The surface this binder covered on ribonuclease VapC from Verrucomicrobiota was a patch of helices and neighbouring loops, with aromatic and aliphatic side chains lying beside exposed backbone and an acidic residue. The binder was a 70-residue minibinder that presented two helices to it. All structures and binding outcomes here are computational predictions, not experimental measurements.

Target sequence: MIYLPDTNVFSRFLRGGEANEALRDRLSAELPFCRISAIVLSELEYGAAKSGKPAHRERVAQLRRVLPDVAPFDAEAAIYAGNVRAYLATLKPNAQPIGAYDALLAGQALSLGACVVTGNVGEFRRVPGLIVEDW

Starting binder: MSEEEREALRRELEELYRHGERKFKRLEEMVEKLKKNGEEDSPEVKFIKALMKLLRKQMERYERLLEALR

This is the structural model for those sequences.
Amino acid sequence: MIYLPDTNVFSRFLRGGEANEALRDRLSAELPFCRISAIVLSELEYGAAKSGKPAHRERVAQLRRVLPDVAPFDAEAAIYAGNVRAYLATLKPNAQPIGAYDALLAGQALSLGACVVTGNVGEFRRVPGLIVEDW
Amino acid sequence: MSEEEREALRRELEELYRHGERKFKRLEEMVEKLKKNGEEDSPEVKFIKALMKLLRKQMERYERLLEALR
């Protein structure tokens, strides 16, 4: 099973603190089965670049050294993501709808048979056939 | 490519194929459940059937690669 943590999960993992101890323990235990999605990497790099803080850049660099096998967003992921977006467009609006980047991640996960790890379980589980876990 | 590398690749493809089989079966079960609830023409079923079609194409590619590694 490949795990694809979303941007928030990686941000919490990198931030640390007592509130995120269970997440850090679980992600560390499953680390050999985790990959950084290229979609998520772009968001982490954007956050670091936007902040301008060297510490934020170093955190992302450190994550990349620990998880060097980034999952590319290839043509197959794009085809799955297009189908996900079309399906989600048939649903009634929610108070906290899945974002555009989350739909790309969902499509990528479907193409790989991967599990999305997210705190936004309810919205991701609106995608039929997607495996979703909250750590 | 060495024999060791070929065997490793073959094992990876076999695992991908078995994972695909399990996922395909789960999708079939989802469609059957929705069909029993009278929802066989729903957008959800159309989407799941689209996923099954895409997954079958992936599994066919794995089969072809495995055949090439024999």

In the starting model, the binder's second helix lay along the target's helical stretch from E76 to T90 and also reached L110, S111, V127 and P128. Its first helix met the target loops at G113, P128 and G129. Each variant was built on the best design so far, the baseline, and compared with it. Mutations always refer to the binder.

The first variant was M30V/E44W/F47M/A50I. M30 had rested against target P128 and G129, E44 against Y87 and P128, and F47 among N83, V84, Y87, V127 and P128, while A50 only grazed N83. It ranked far lower than the baseline and could not be placed reliably on the target. Three neighbours of P128 changed together, which may have spoiled the fit there, but no single mutation could be blamed.

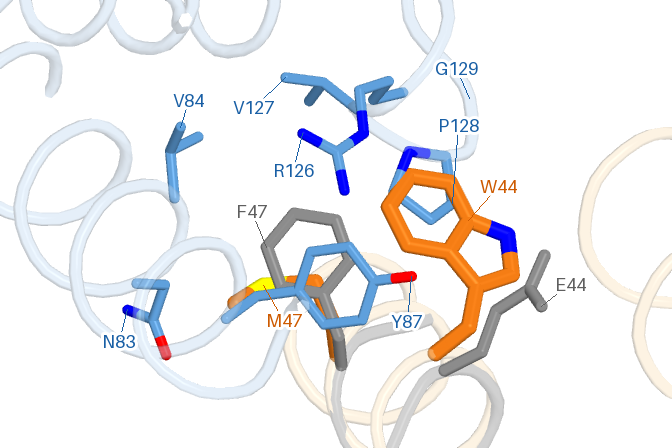
F47M and E44W overlaid on the earlier design's pose near target Y87 and P128, with old side chains gray, new ones orange and target residues blue. Each close-up shows one of several predicted models, with close polar atoms joined by dashes; the text goes by what most predictions agree on, which may be fewer bonds.

M30Y changed only the first-helix methionine lying against target P128 and G129. This was predicted to weaken binding greatly, and the binding mode became uncertain. A flexible methionine can mould itself to a proline-glycine loop, whereas a rigid ring with a hydroxyl probably fitted that space poorly.

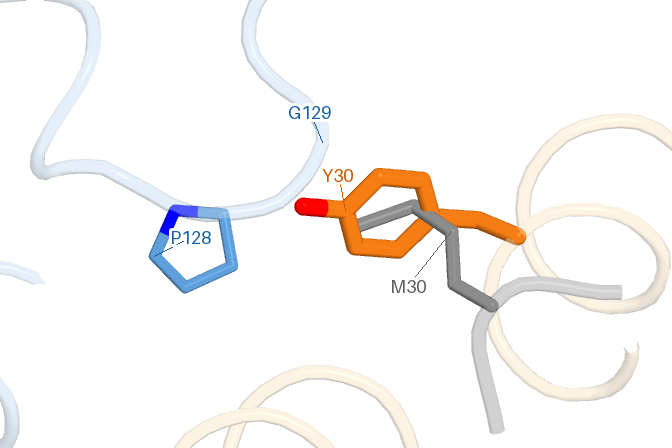
M30Y beside target P128 and G129.

F47Y added a hydroxyl to the second-helix ring nestled among target N83, V84, Y87, V127 and P128. The variant scored about level with the baseline and was not kept. The tyrosine retained most of those neighbours and hydrogen-bonded to the P128 backbone, but lost V127. The new bond may have merely repaid that loss and the cost of taking a hydroxyl out of water.

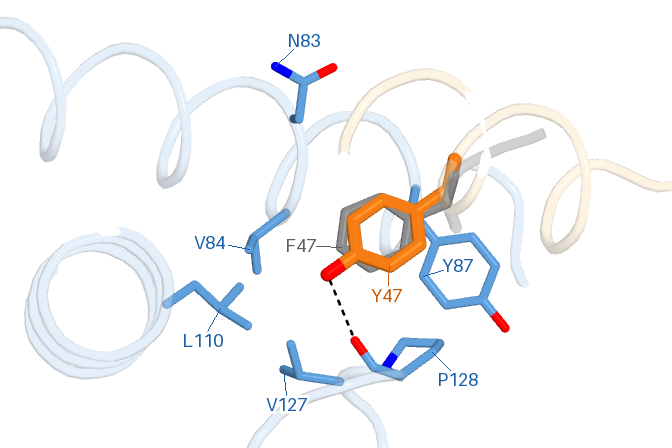
F47Y among target N83, V84, Y87, V127 and P128.

L54A trimmed a second-helix leucine that had leaned on target I79 and Y80. It ranked far worse, with no dependable model of the complex. In this background, the interface apparently relied on the nonpolar surface the leucine supplied.

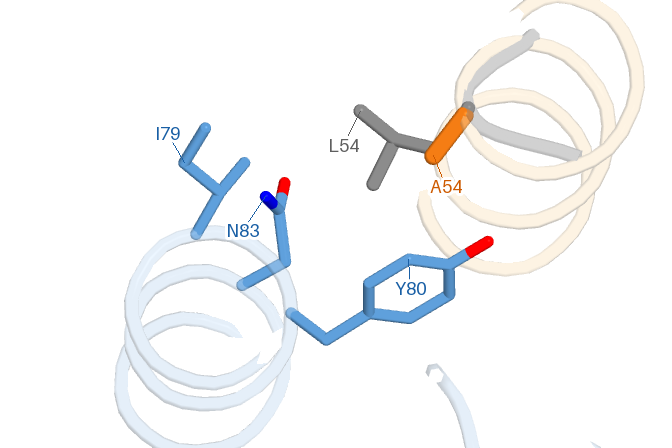
L54A overlaid on the earlier design's pose, next to target I79, Y80 and N83.

E44A/F47M/L54G/Q58Y ran along the second helix. E44 and F47 had both touched target Y87 and P128, L54 had touched I79 and Y80, and Q58 had hydrogen-bonded to E76, Y80 and the S111 backbone. The variant scored far below the baseline, and its position on the target was unresolved. Lost packing, lost hydrogen bonds and a helix-weakening glycine were all plausible contributors.

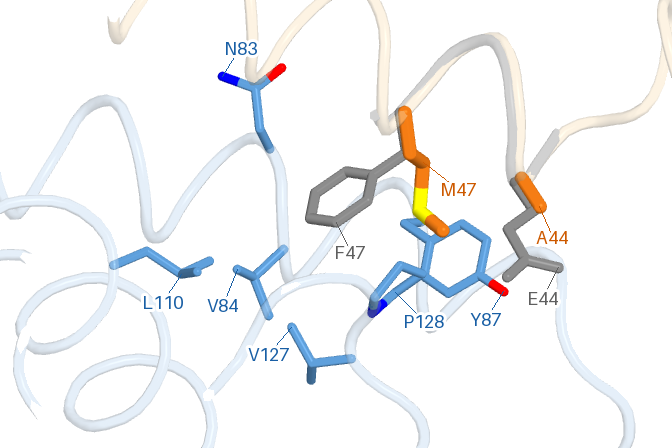
F47M and E44A overlaid on the earlier design's pose, near target V84, Y87 and P128.

In H19S/K49R/L54N/R61S, the outgoing H19 had contacted target G113 and hydrogen-bonded to its backbone, and K49 had no steady partner. L54 had covered I79 and Y80, and R61 had formed a salt bridge with E76. The set was predicted to destabilize the complex severely, leaving no trustworthy arrangement to inspect. Putting a polar amide against nonpolar surface while removing a charge pair could explain that.

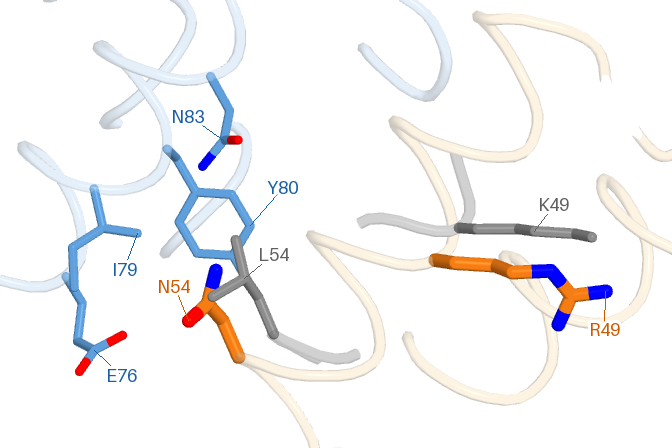
L54N and K49R, with target E76, I79, Y80 and N83.

R61N alone replaced the arginine paired with target E76. It ranked lower, and again the binder had no well-defined placement. Asparagine is short and neutral, so it probably could neither reach the glutamate as well nor complement its charge.

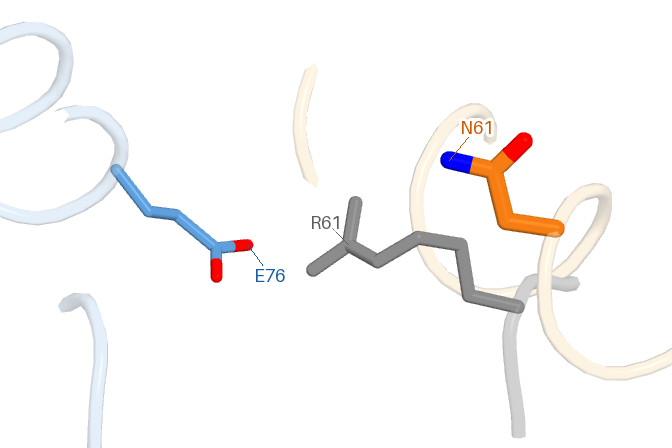
R61N near target E76.

L54I swapped the leucine against target I79 and Y80 for its isomer. This variant scored below the baseline. The isoleucine touched the same residues, but elsewhere binder Q58 lost its hydrogen bond to Y80 and P43 left T90, while K23 gained a bond to the S111 backbone. Branching close to the main chain may have nudged the helix into a less favourable position.

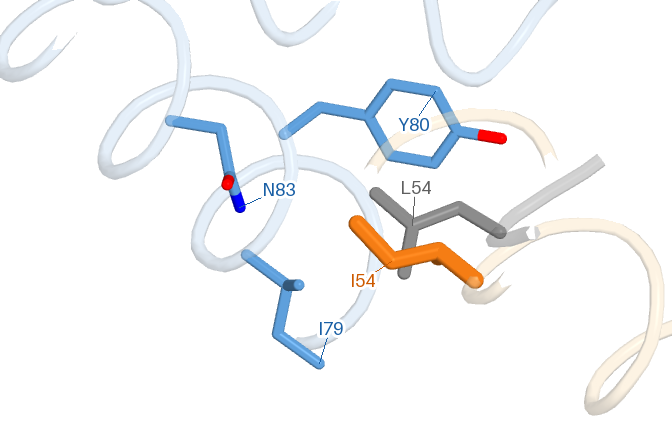
L54I against target I79, Y80 and N83.

H19N altered the first-helix histidine that had touched target G113 and hydrogen-bonded to its backbone. It ranked higher and became the baseline. The asparagine made no steady contact with the target, so its own interactions did not explain the gain. In the new baseline, binder K23 hydrogen-bonded to the backbone of target L110.

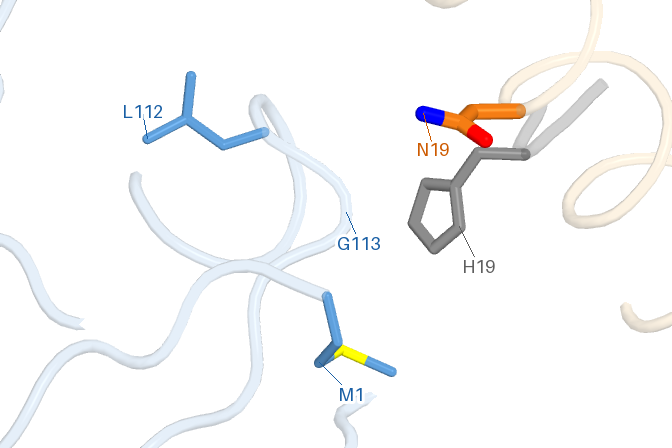
H19N near target M1, L112 and G113.

K23Y/F47Q/I48F/R61M replaced that lysine, along with F47 in its site by target Y87 and V127, I48 against P128, and R61 opposite E76. The variant ranked far lower and gave no credible docked structure. Losing the salt bridge had already been unfavourable in R61N, and exchanging a well-surrounded aromatic ring for a polar amide may have added to the cost.

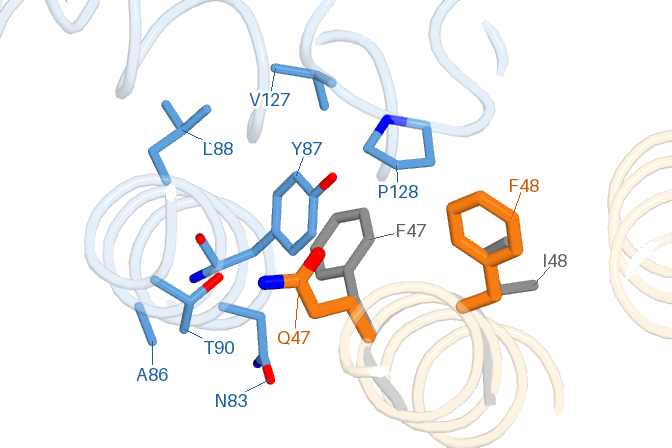
F47Q and I48F overlaid on the earlier design's pose, near target N83, Y87, V127 and P128.

Next came K23T/R26E/L54F/Q58L. K23 had bonded to the target L110 backbone, R26 had just brushed I131, L54 had sat on I79 and Y80, and Q58 had bonded to Y80 and the S111 backbone. Binding was predicted to weaken sharply, and the model did not settle on a reliable orientation. Leucine cannot make glutamine's side-chain hydrogen bonds and threonine lacks lysine's reach, though neither effect was isolated.

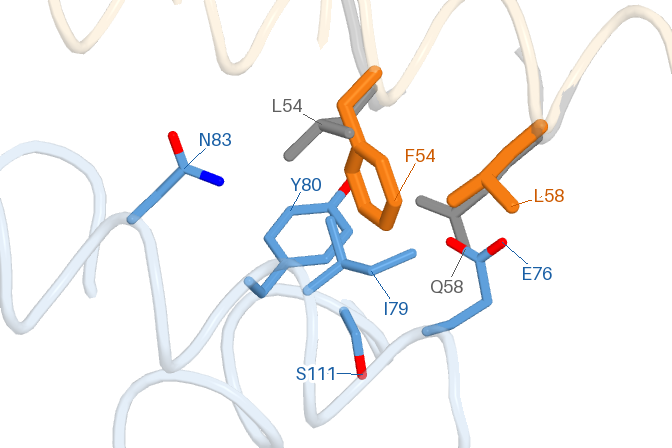
L54F and Q58L overlaid on the earlier design's pose, near target E76, I79, Y80 and S111.

K23R exchanged the first-helix lysine bonded to the target L110 backbone for the other long, basic residue. It scored far above the baseline and was carried forward. The arginine kept that hydrogen bond and also lay against G113. Backbone carbonyls at the end of a helix are good acceptors, and the broad, flat guanidinium group probably suited this spot by donating to the backbone while covering the adjacent glycine.

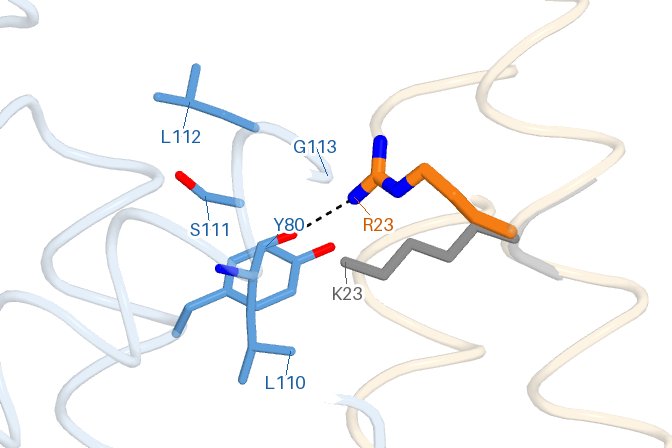
K23R beside target L110, S111, L112 and G113.

N19Y/R26K/L27F/L54A involved three first-helix residues at the margin of the interface: N19 had grazed target L112, R26 had grazed G129 and I131, and L27 had grazed G129. L54 had still rested on I79 and Y80. The combination was predicted to strengthen binding, and all four mutations entered the baseline. Y19 lay against G113 and hydrogen-bonded to its backbone, K26 had no steady contact, F27 only brushed G129, and A54 kept Y80 but not I79.

L54A had been very costly on its own in the starting design, yet here it was tolerated. Firmer anchoring of the first helix through R23 and Y19 may have made the leucine dispensable. That did not show that alanine itself helped, and none of the four mutations could claim the gain alone.

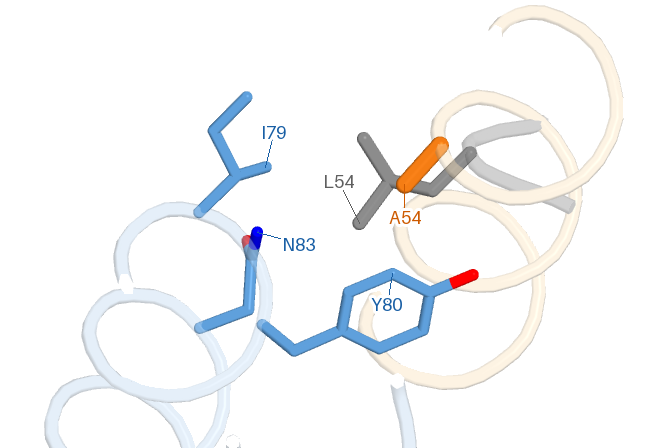
L54A beside target I79, Y80 and N83.

R23K/P43E/L51Y/R61Q changed the arginine at target L110 and G113, the proline against Y87 and T90, the leucine against Y80 and L110, and the arginine paired with E76. It ranked far worse, without a convincing bound arrangement. The set undid the favourable K23R and removed the salt bridge, so it had likely liabilities even before the other two mutations were considered.

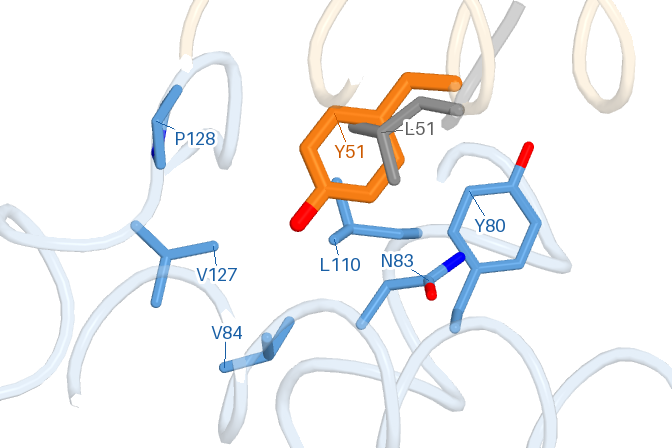
L51Y among target Y80, V84, L110 and V127.

K26R restored the original arginine at a position where lysine had no steady target contact. The ranking was essentially unchanged, and K26 stayed. The arginine did hydrogen-bond to the backbone of target G129, but a bond at the rim competes with water and may be worth little. This also suggested that R26K had not driven the earlier gain.

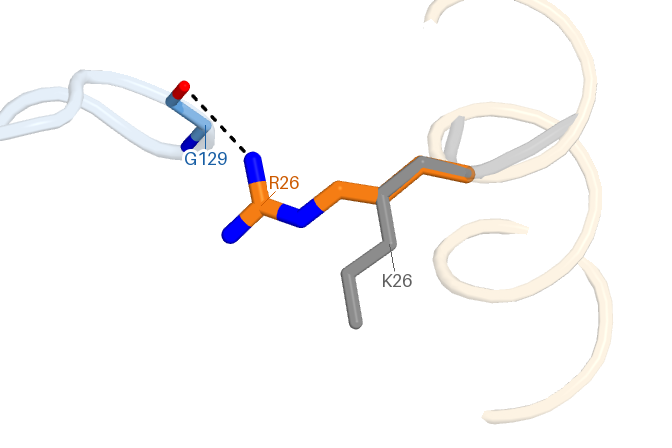
K26R near target G129.

In R23L/F47L/L51F/A54Q, R23 had engaged target L110 and G113, F47 the site between N83 and P128, L51 both Y80 and L110, and A54 just Y80. The variant scored far below the baseline. L23 touched G129 instead of its predecessor's partners, and L47 lost V84 and V127, which F51 picked up. Q54 reached I79 as well as Y80, and binder F27 settled against G129.

Meanwhile, binder Y19 lost its bond to G113, M30 left G129, and the L55 backbone lost its bond to Y80. The new nonpolar contacts apparently could not make up for the lost hydrogen bonds and altered packing.

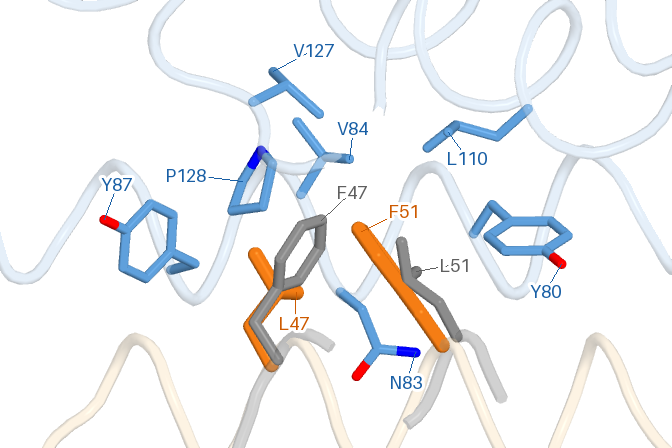
F47L and L51F among target Y80, V84, Y87, L110 and V127.

L51Y was then tested alone, replacing the second-helix leucine seated against target Y80 and L110. It was predicted to destabilize the complex greatly, and no reliable placement emerged. A large ring with a polar tip was probably a poor match for this nonpolar space. Both earlier variants with an aromatic residue here had also ranked far lower, although they carried other mutations.

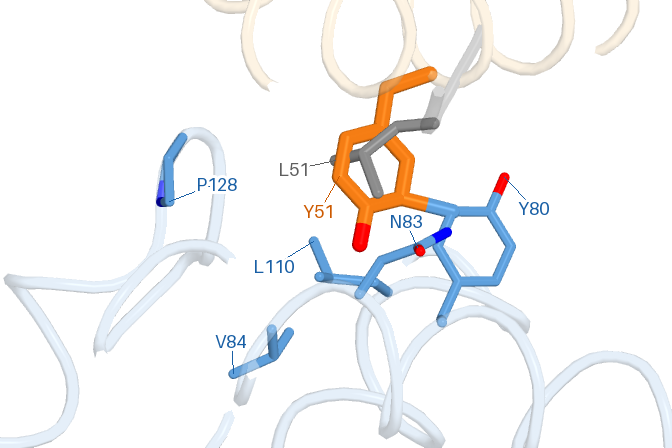
L51Y near target Y80, V84, L110 and P128.

R23Q/P43M/L55K/Q58E replaced R23 at target L110 and G113, P43 at Y87 and T90, L55 with its backbone bond to Y80, and Q58 with its bonds to E76, Y80 and S111. It ranked far lower. Q23 kept the L110 bond but lost G113, M43 kept the proline's partners, and K55 bonded to the S111 backbone instead of Y80. E58 merely touched E76, with none of the glutamine's hydrogen bonds.

Binder Y19 gained a contact and a backbone bond with L112, and F27 reached Y80, but E44 left Y87 and L51 left L110. Setting one carboxylate beside another at E76 was a plausible part of the cost.

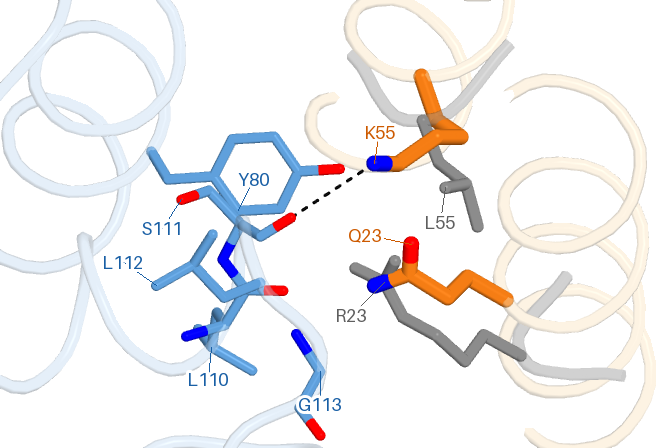
R23Q and L55K near target Y80, L110, S111 and G113.

The best design overall was therefore the baseline that came from N19Y/R26K/L27F/L54A. Relative to the start it carried H19Y/K23R/R26K/L27F/L54A, ranked far higher, and had a confidently predicted interface.

Final binder: MSEEEREALRRELEELYRYGERRFKKFEEMVEKLKKNGEEDSPEVKFIKALMKALRKQMERYERLLEALR

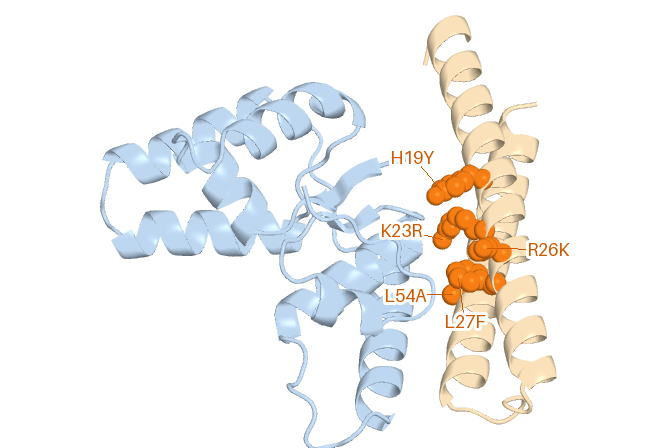
The final complex, with the target pale blue, the binder pale orange and side chains that differ from the start shown as orange spheres.

For this target, the predictions favoured a nonpolar centre with polar anchors around it. The centre was an aromatic ring at binder position 47, phenylalanine or about equally tyrosine, against target V84, Y87 and P128, with leucine at 51 against Y80 and L110 and flexible methionine at 30 on P128 and G129. Binder P43, E44 and I48 completed the cover of Y87, T90 and P128, though none was tested alone.

Among the anchors, arginine at 23, meeting the target's L110 backbone and G113, gave the clearest single gain. Tyrosine at 19 reached G113 too, with less certain credit. Arginine at 61 supplied the positive charge for target E76, and neutral glutamine at 58 linked E76, Y80 and S111, although it was only ever changed alongside other residues.

The predictions argued against tyrosine at 30 or 51, against removing the charge at 61, and more tentatively against an acid at 58 or a nonaromatic residue at 47. Position 54 depended on context: leucine was preferred to isoleucine or alanine at first, and alanine was accepted only alongside the remodelled first helix. Extra hydrogen bonds from positions 26 and 47 brought no predicted benefit.